# Mutations in a minibinder against a PPOX class F420-dependent oxidoreductase

The target was a TIGR03668 family PPOX class F420-dependent oxidoreductase from a Dehalococcoidia bacterium.

Target sequence: MPRDTLTDEETRFVRRARVARLGTASAGGQPNVVPVCFELLDGRIYIGLDSKPKSVAHLRLRRVRNILENPRVSFLVDWYDDDWSRLGYVMITASATLDLQESERGRAIFALRSKYPQYLRLLPDDAPVIRVTPIRVSSWGNTDDDD

Starting binder: MKKFEINSELVRHVLENIVGDKKIPVKFLFENILYEGMREATEEEAIEKGKEVIEEFAEEFEKLGLSKEEVLELLEEALPEARELLEEYLARNQ

The two are predicted to dock like this:
Amino acid sequence: MPRDTLTDEETRFVRRARVARLGTASAGGQPNVVPVCFELLDGRIYIGLDSKPKSVAHLRLRRVRNILENPRVSFLVDWYDDDWSRLGYVMITASATLDLQESERGRAIFALRSKYPQYLRLLPDDAPVIRVTPIRVSSWGNTDDDD
Amino acid sequence: MKKFEINSELVRHVLENIVGDKKIPVKFLFENILYEGMREATEEEAIEKGKEVIEEFAEEFEKLGLSKEEVLELLEEALPEARELLEEYLARNQ
Repeated sequence: MPRDTLTDEETRFVRRARVARLGTASAGGQPNVVPVCFELLDGRIYIGLDSKPKSVAHLRLRRVRNILENPRVSFLVDWYDDDWSRLGYVMITASATLDLQESERGRAIFALRSKYPQYLRLLPDDAPVIRVTPIRVSSWGNTDDDD
Repeated sequence: MKKFEINSELVRHVLENIVGDKKIPVKFLFENILYEGMREATEEEAIEKGKEVIEEFAEEFEKLGLSKEEVLELLEEALPEARELLEEYLARNQ
């Protein structure tokens, strides 16, 4: 079945990861891929931008400019091991926005600070947040390790 | 008034998404709660809020394998970190 939601197995796989890869592209199609810290909340992915409060410095980031021009993104979590029976990934074709309701943004920041204690210092209360909404979820390999 | 407030639905969501080692993420949750409470109110009120969360979510903590006593210990361990965060925040904003 085509799906826009993660299975329980995929959710656990994504939650165990501390870093993911976010792919964005300009309106002209030039790709950009960066590592991101993230949190999965209510079936959506939230990525904090640790800019200073009341700053527009986040508008200089390629990933932000790309999302503003082209909301189509890709989000990848993977696991590598030299024992290749343990390889796996979850790939999410998605759309992204920075246009979040204040309460949603606040909940995302709380969740991010709970996952990454460094964000208590580095992710201010009014930080911009990227919301990534899955369109199509797929996985491969061993995404249901022994937990 | 315009600041984020901690609510039960959000705490439940955080707890439901914990995998692997349970103690570290629970400690981080309480660091977050205490820091928010100390910024908005007092340390005593922040601790009281933390204890209210322990009582409210006792069953969820038990499902994670943590007794009420263990979670209280994690709250206590989180307190020095929250104090340091508050001191840094106040210094930065002066």

Nothing was measured: all structures and effects on binding are computed predictions.

## Methionine in place of Glu31

The Met31 mutant was predicted to bind more strongly than the starting design and became the current lead. In binder helix 2, glutamate had only grazed target Leu120, whereas methionine packed against it, probably a better match for that nonpolar side chain. Binder Glu16 and Asn17 also gained hydrogen bonds to target Arg15 and Glu39, respectively.

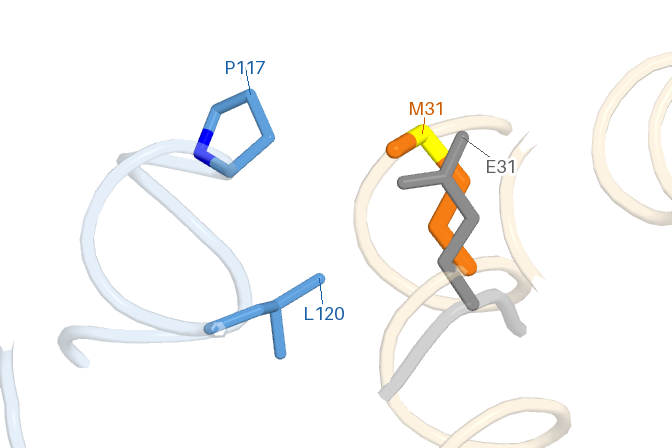
Methionine in place of Glu31 near target Pro117 and Leu120, with the old side chain gray, the new one orange and target residues blue. Dashes in these pictures mark polar contacts in a single prediction; a bond that most other predictions lack is treated as absent in the text.

## Glutamine in place of Glu88

For this binder, Gln88 hindered predicted binding. Glu88, in helix 4, had formed a salt bridge with target Arg121, which the similarly sized but neutral glutamine hardly reached. The charge therefore appeared to matter, and Glu88 was kept.

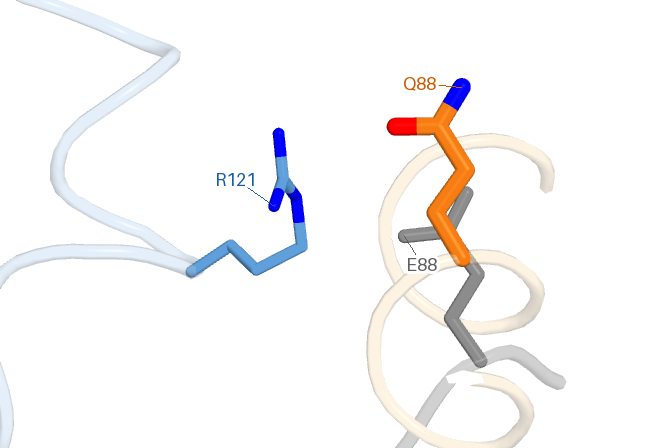
Glutamine in place of Glu88, beside target Arg121.

## Arginine in place of Glu16 and aspartate in place of Glu84

Modelled target engagement fell with Arg16 and Asp84, and neither was retained. Binder position 16, in helix 1, kept its backbone hydrogen bond to target Arg15. The shorter Asp84 lost a marginal contact with target Arg121, and binder Asn17 stopped packing on target Glu39. These small changes did not single out either mutation.

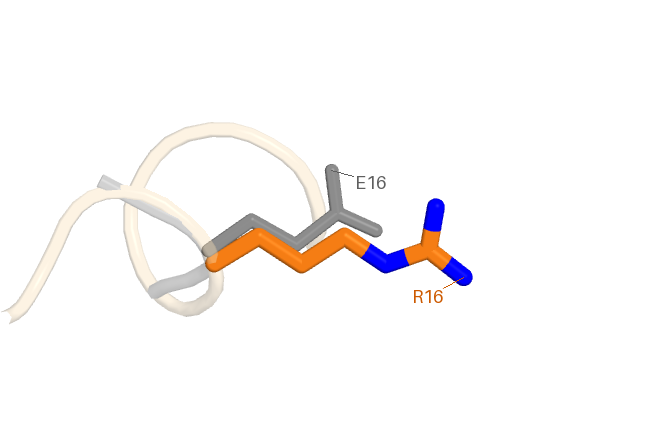
Arginine in place of Glu16, with no target residue close enough to draw.

## Tyrosine in place of Phe28 and lysine in place of Ile33

Together, Tyr28 and Lys33 greatly reduced predicted binding, and the current lead stood. In helix 2, Phe28 had rested on target Pro117 and Ile33 had lightly touched target Phe110. The mutant could not be placed reliably on the target. A charge near Phe110 may have been costly, but the added hydroxyl at position 28 could also have contributed.

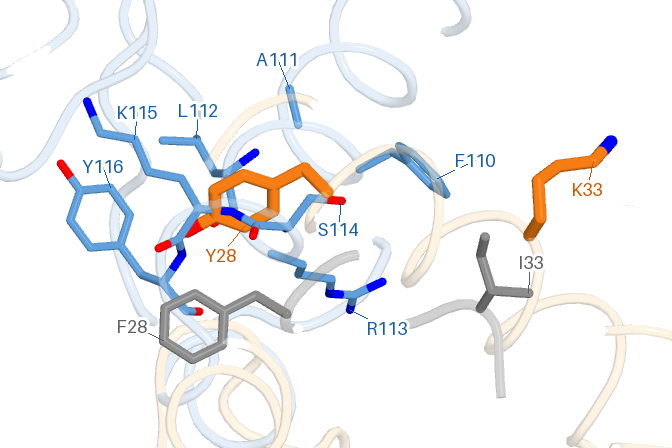
Tyrosine in place of Phe28 and lysine in place of Ile33, overlaid on the earlier pose beside target Phe110 through Tyr116.

## Phenylalanine in place of Leu10 and isoleucine in place of Leu29

The mutant with Phe10 and Ile29 was predicted to bind far more weakly than the current lead and was discarded. Both leucines had packed against target Phe110, Leu10 from helix 1 and Leu29 from helix 2, and Leu10 also met target Arg107. No dependable binding arrangement emerged. Both replacements were hydrophobic, suggesting a problem of size or shape at one or both positions.

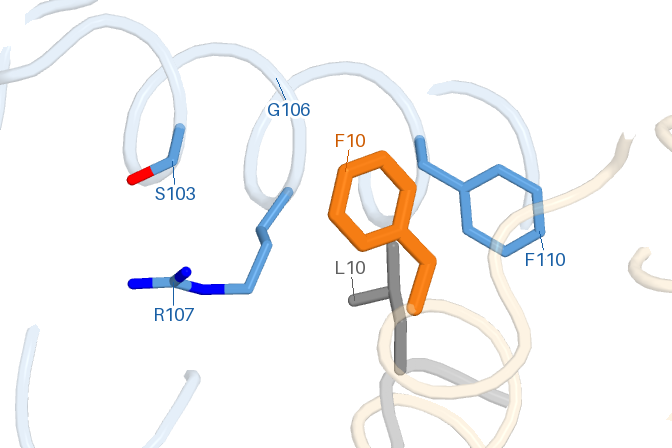
Phenylalanine in place of Leu10, near target Gly106, Arg107 and Phe110.

## Arginine in place of Ile6 and aspartate in place of Asn32

Arg6 with Asp32 severely hindered modelled binding, and both were dropped. Ile6, in a loop, had packed on target Phe110. Asn32, in helix 2, had hydrogen-bonded to target Ser114 and the Phe110 backbone while packing on Phe110, Arg113 and Leu120. The mutant's position on the target was uncertain. Aspartate lacks asparagine's hydrogen-bond donor, and arginine brings charge to a nonpolar contact, so either could have been responsible.

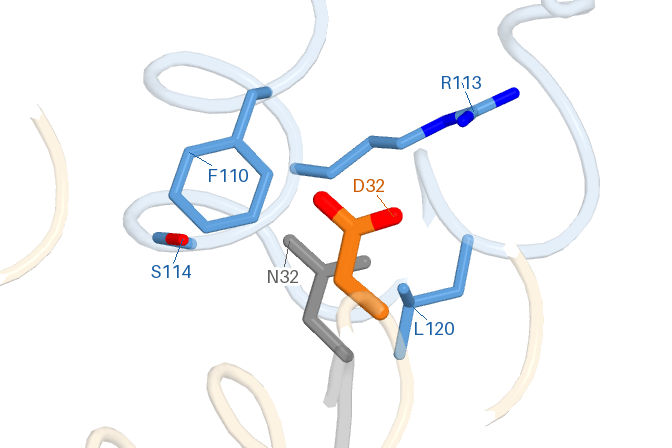
Aspartate in place of Asn32, among target Phe110, Arg113, Ser114 and Leu120.

## Leucine in place of Glu88

Predicted target engagement with Leu88 was lower than that of the current lead. Like glutamine, leucine gave up the salt bridge and only brushed target Arg121. Both uncharged replacements thus pointed to a preference for an acid, and Glu88 stayed.

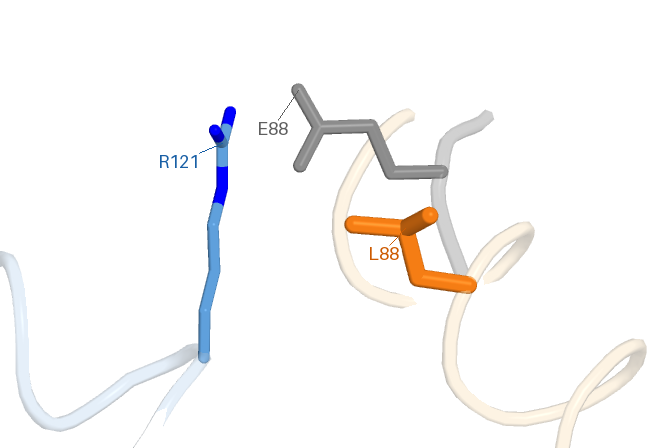
Leucine in place of Glu88, beside target Arg121.

## Glutamate in place of Phe28 and phenylalanine in place of Leu85

In this binder, Glu28 with Phe85 sharply reduced predicted binding and was not pursued. Phe28 had covered target Pro117, while Leu85, in helix 4, had packed against target Leu120 and Arg121. No trustworthy model of the complex resulted. Trading a ring for a charge at position 28, or adding bulk at 85, might have disrupted these neighboring contacts.

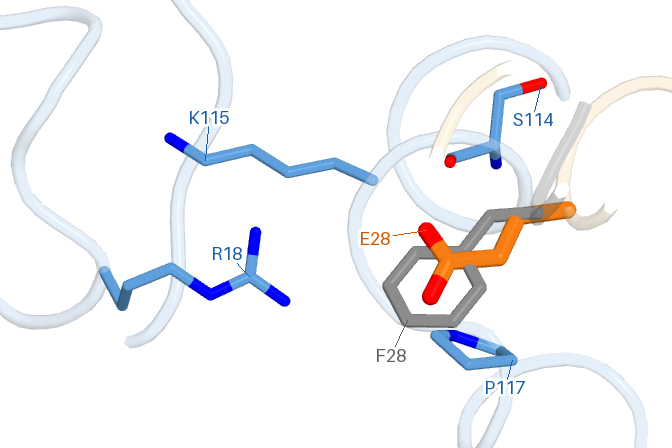
Glutamate in place of Phe28, near target Arg18, Ser114, Lys115 and Pro117.

## Tyrosine in place of Arg39

The Tyr39 mutant was expected to bind more weakly than the current lead, so Arg39 remained. This helix 2 arginine had formed a salt bridge with target Asp125, despite lying near the like-charged target Arg113. Tyrosine made no stable contact. Binder Tyr35 gained a hydrogen bond to the backbone of target Leu120, but Met31 and Leu85 stopped packing on that residue, and binder Glu40 approached the similarly negative Asp125. The salt bridge seemed worth the nearby repulsion.

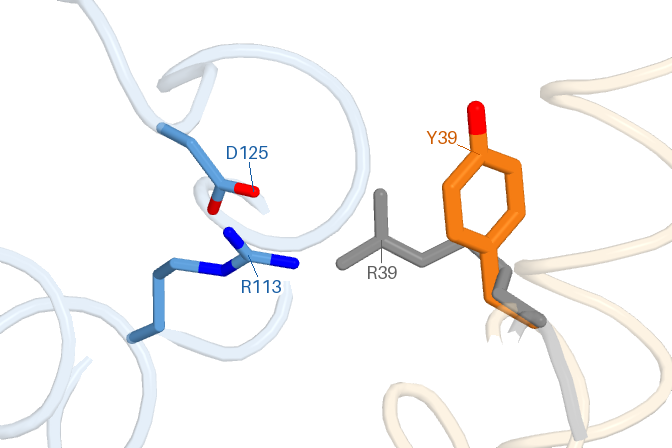
Tyrosine in place of Arg39, near target Arg113 and Asp125.

## Isoleucine in place of Leu85

Ile85 helped predicted binding, and this mutant became the current lead. Isoleucine packed against target Leu120 and Arg121 just as leucine had. Its branching may have fitted that surface better, but the contacts did not explain the gain.

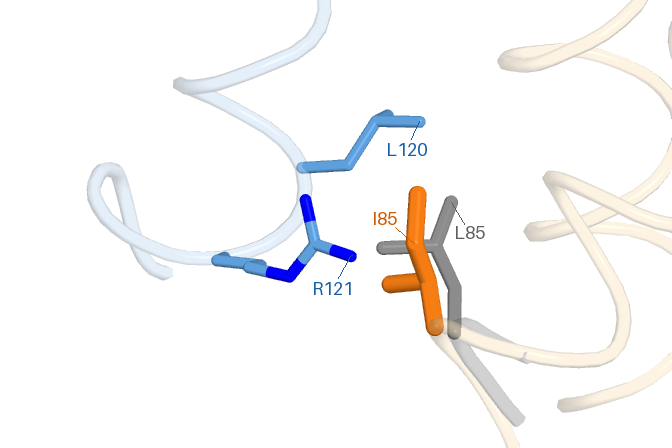
Isoleucine in place of Leu85, beside target Leu120 and Arg121.

## Asparagine in place of Phe28 and tyrosine in place of Ile85

Modelled engagement declined with Asn28 and Tyr85, and neither was adopted. Asn28 still met target Pro117 and added packing and a backbone hydrogen bond at target Ser114. Tyr85 kept target Leu120 and Arg121 as partners. Binder Phe4 gained contacts, but Met31 lost target Pro117, Asn32 lost target Arg113, and binder Glu9 neared the like-charged target Asp42. The new hydrogen bond apparently did not offset the other changes.

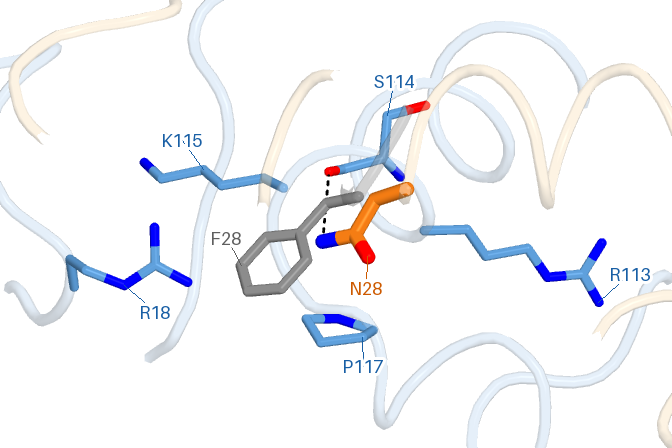
Asparagine in place of Phe28, near target Ser114, Lys115 and Pro117.

## Arginine in place of His13 and glycine in place of Ile33

Arg13 and Gly33 together caused a large drop in predicted binding, leaving the current lead unchanged. His13, in helix 1, had packed on target Leu41, and Ile33 had skimmed target Phe110. Where the mutant would sit was unclear. Glycine may have destabilized helix 2, or arginine may have fitted poorly against Leu41.

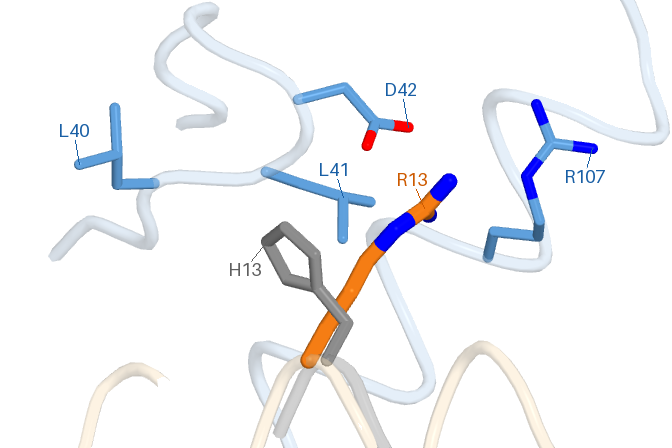
Arginine in place of His13, overlaid on the earlier pose near target Leu41, Asp42 and Arg107.

## Alanine in place of Val14 and tyrosine in place of Glu36

The mutant with Ala14 and Tyr36 was predicted to bind more weakly than the current lead and was set aside. Val14, in helix 1, had packed against target Phe110, Ala111 and Ser114, whereas the smaller alanine only grazed Ser114. Tyr36, in helix 2, kept glutamate's contact with Phe110 and hydrogen-bonded to target Arg113. The binder shifted: its Phe4 gained contacts, while its Glu16 and Asn17 lost contacts with target Arg15. Lost packing at position 14 was a plausible but unisolated cause.

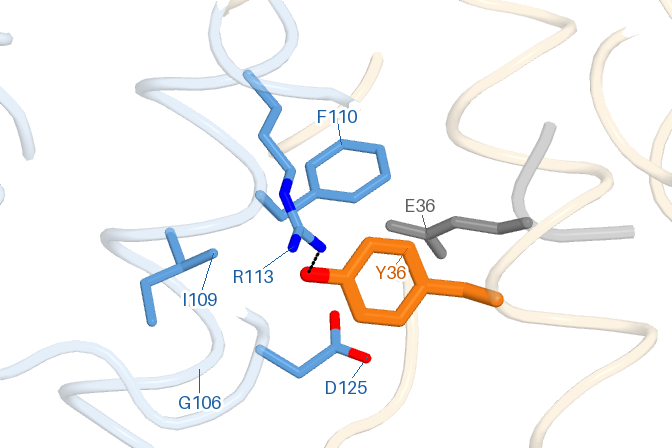
Tyrosine in place of Glu36, near target Phe110, Arg113 and Asp125.

## Phenylalanine in place of Ile33

For this binder, Phe33 hindered computed binding, and Ile33 was kept. The larger ring lost even isoleucine's light contact with target Phe110. Since the lysine and glycine double mutants had also fared poorly, a medium-sized aliphatic residue may have been needed to support the binder's own packing.

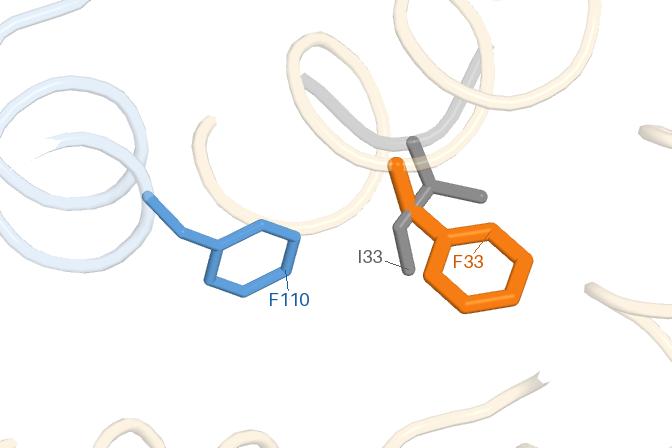
Phenylalanine in place of Ile33, near target Phe110.

## Isoleucine in place of Leu10 and lysine in place of Glu84

Predicted engagement improved with Ile10 and Lys84, and both entered the current lead. Ile10 kept leucine's contacts with target Leu41, Arg107 and Phe110 and added Ala111, while binder Val11 began packing on Phe110. Lys84 lost glutamate's faint contact with target Arg121. Closer hydrophobic packing along helix 1 was a likely explanation, although neither mutation was tested alone.

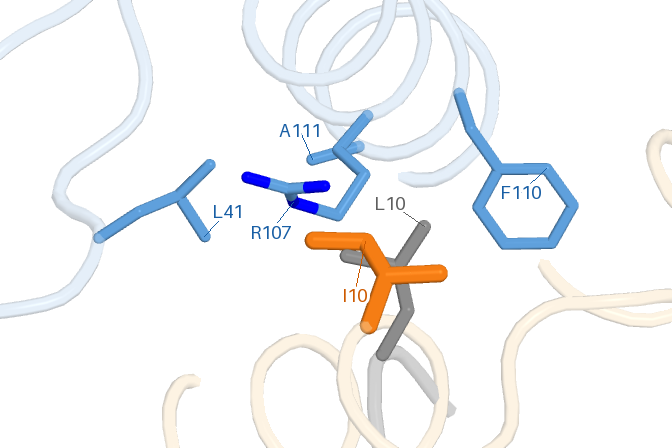
Isoleucine in place of Leu10, among target Leu41, Arg107, Phe110 and Ala111.

## Tryptophan in place of Phe28 and isoleucine in place of Glu36

In this binder, Trp28 with Ile36 boosted predicted binding, and both were carried forward. The larger ring kept target Pro117 and extended to target Arg18 and Lys115, whose long side chains can lie against an aromatic face. Ile36 exchanged a salt bridge with target Arg113 for packing on Phe110, and binder Tyr35 lost contact with target Leu120. The added packing presumably outweighed these losses, though each mutation's share was unresolved.

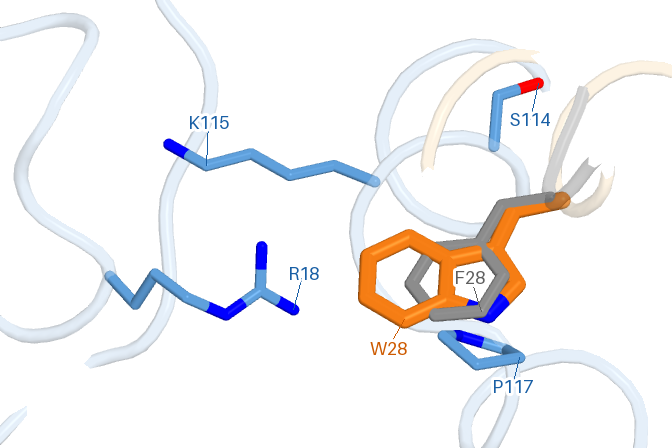
Tryptophan in place of Phe28, near target Arg18, Ser114, Lys115 and Pro117.

## The resulting design and the target's preferences

The best design combined Ile10, Trp28, Met31, Ile36, Lys84 and Ile85. It was predicted to bind far better than the starting binder, with a confidently modelled interface.

Final binder: MKKFEINSEIVRHVLENIVGDKKIPVKWLFMNILYIGMREATEEEAIEKGKEVIEEFAEEFEKLGLSKEEVLELLEEALPEARKILEEYLARNQ

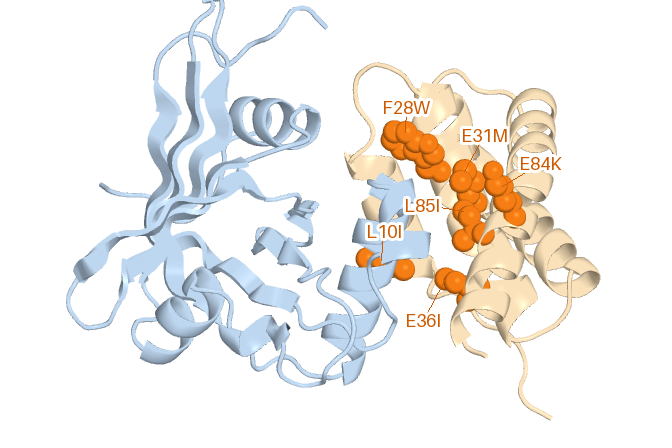
The final complex, with the target pale blue, the binder pale orange and the mutated side chains as orange spheres.

The predictions favored a cluster of aliphatic side chains around target Phe110, supplied by binder Ile6, Ile10, Val11, Val14, Leu29, Ile33 and Ile36. Beside it, they favored methionine at 31 and isoleucine at 85 against target Leu120. Tryptophan at 28, introduced alongside Ile36, spanned target Arg18, Lys115 and Pro117.

The favored polar contacts were salt bridges from binder Glu88 to target Arg121 and from binder Arg39 to target Asp125. The best design also had hydrogen bonds from binder Asn32 to target Ser114 and the Phe110 backbone, from binder Asn17 to target Arg15, Glu39 and the Leu40 backbone, and from binder His13 to target Asp42.

Single mutations argued against removing either salt bridge or placing phenylalanine at 33. Paired mutations argued, less certainly, against charges at 6, 28, 32 or 33, arginine at 13, very small residues at 14 or 33, isoleucine at 29, and aromatic rings at 10 or 85.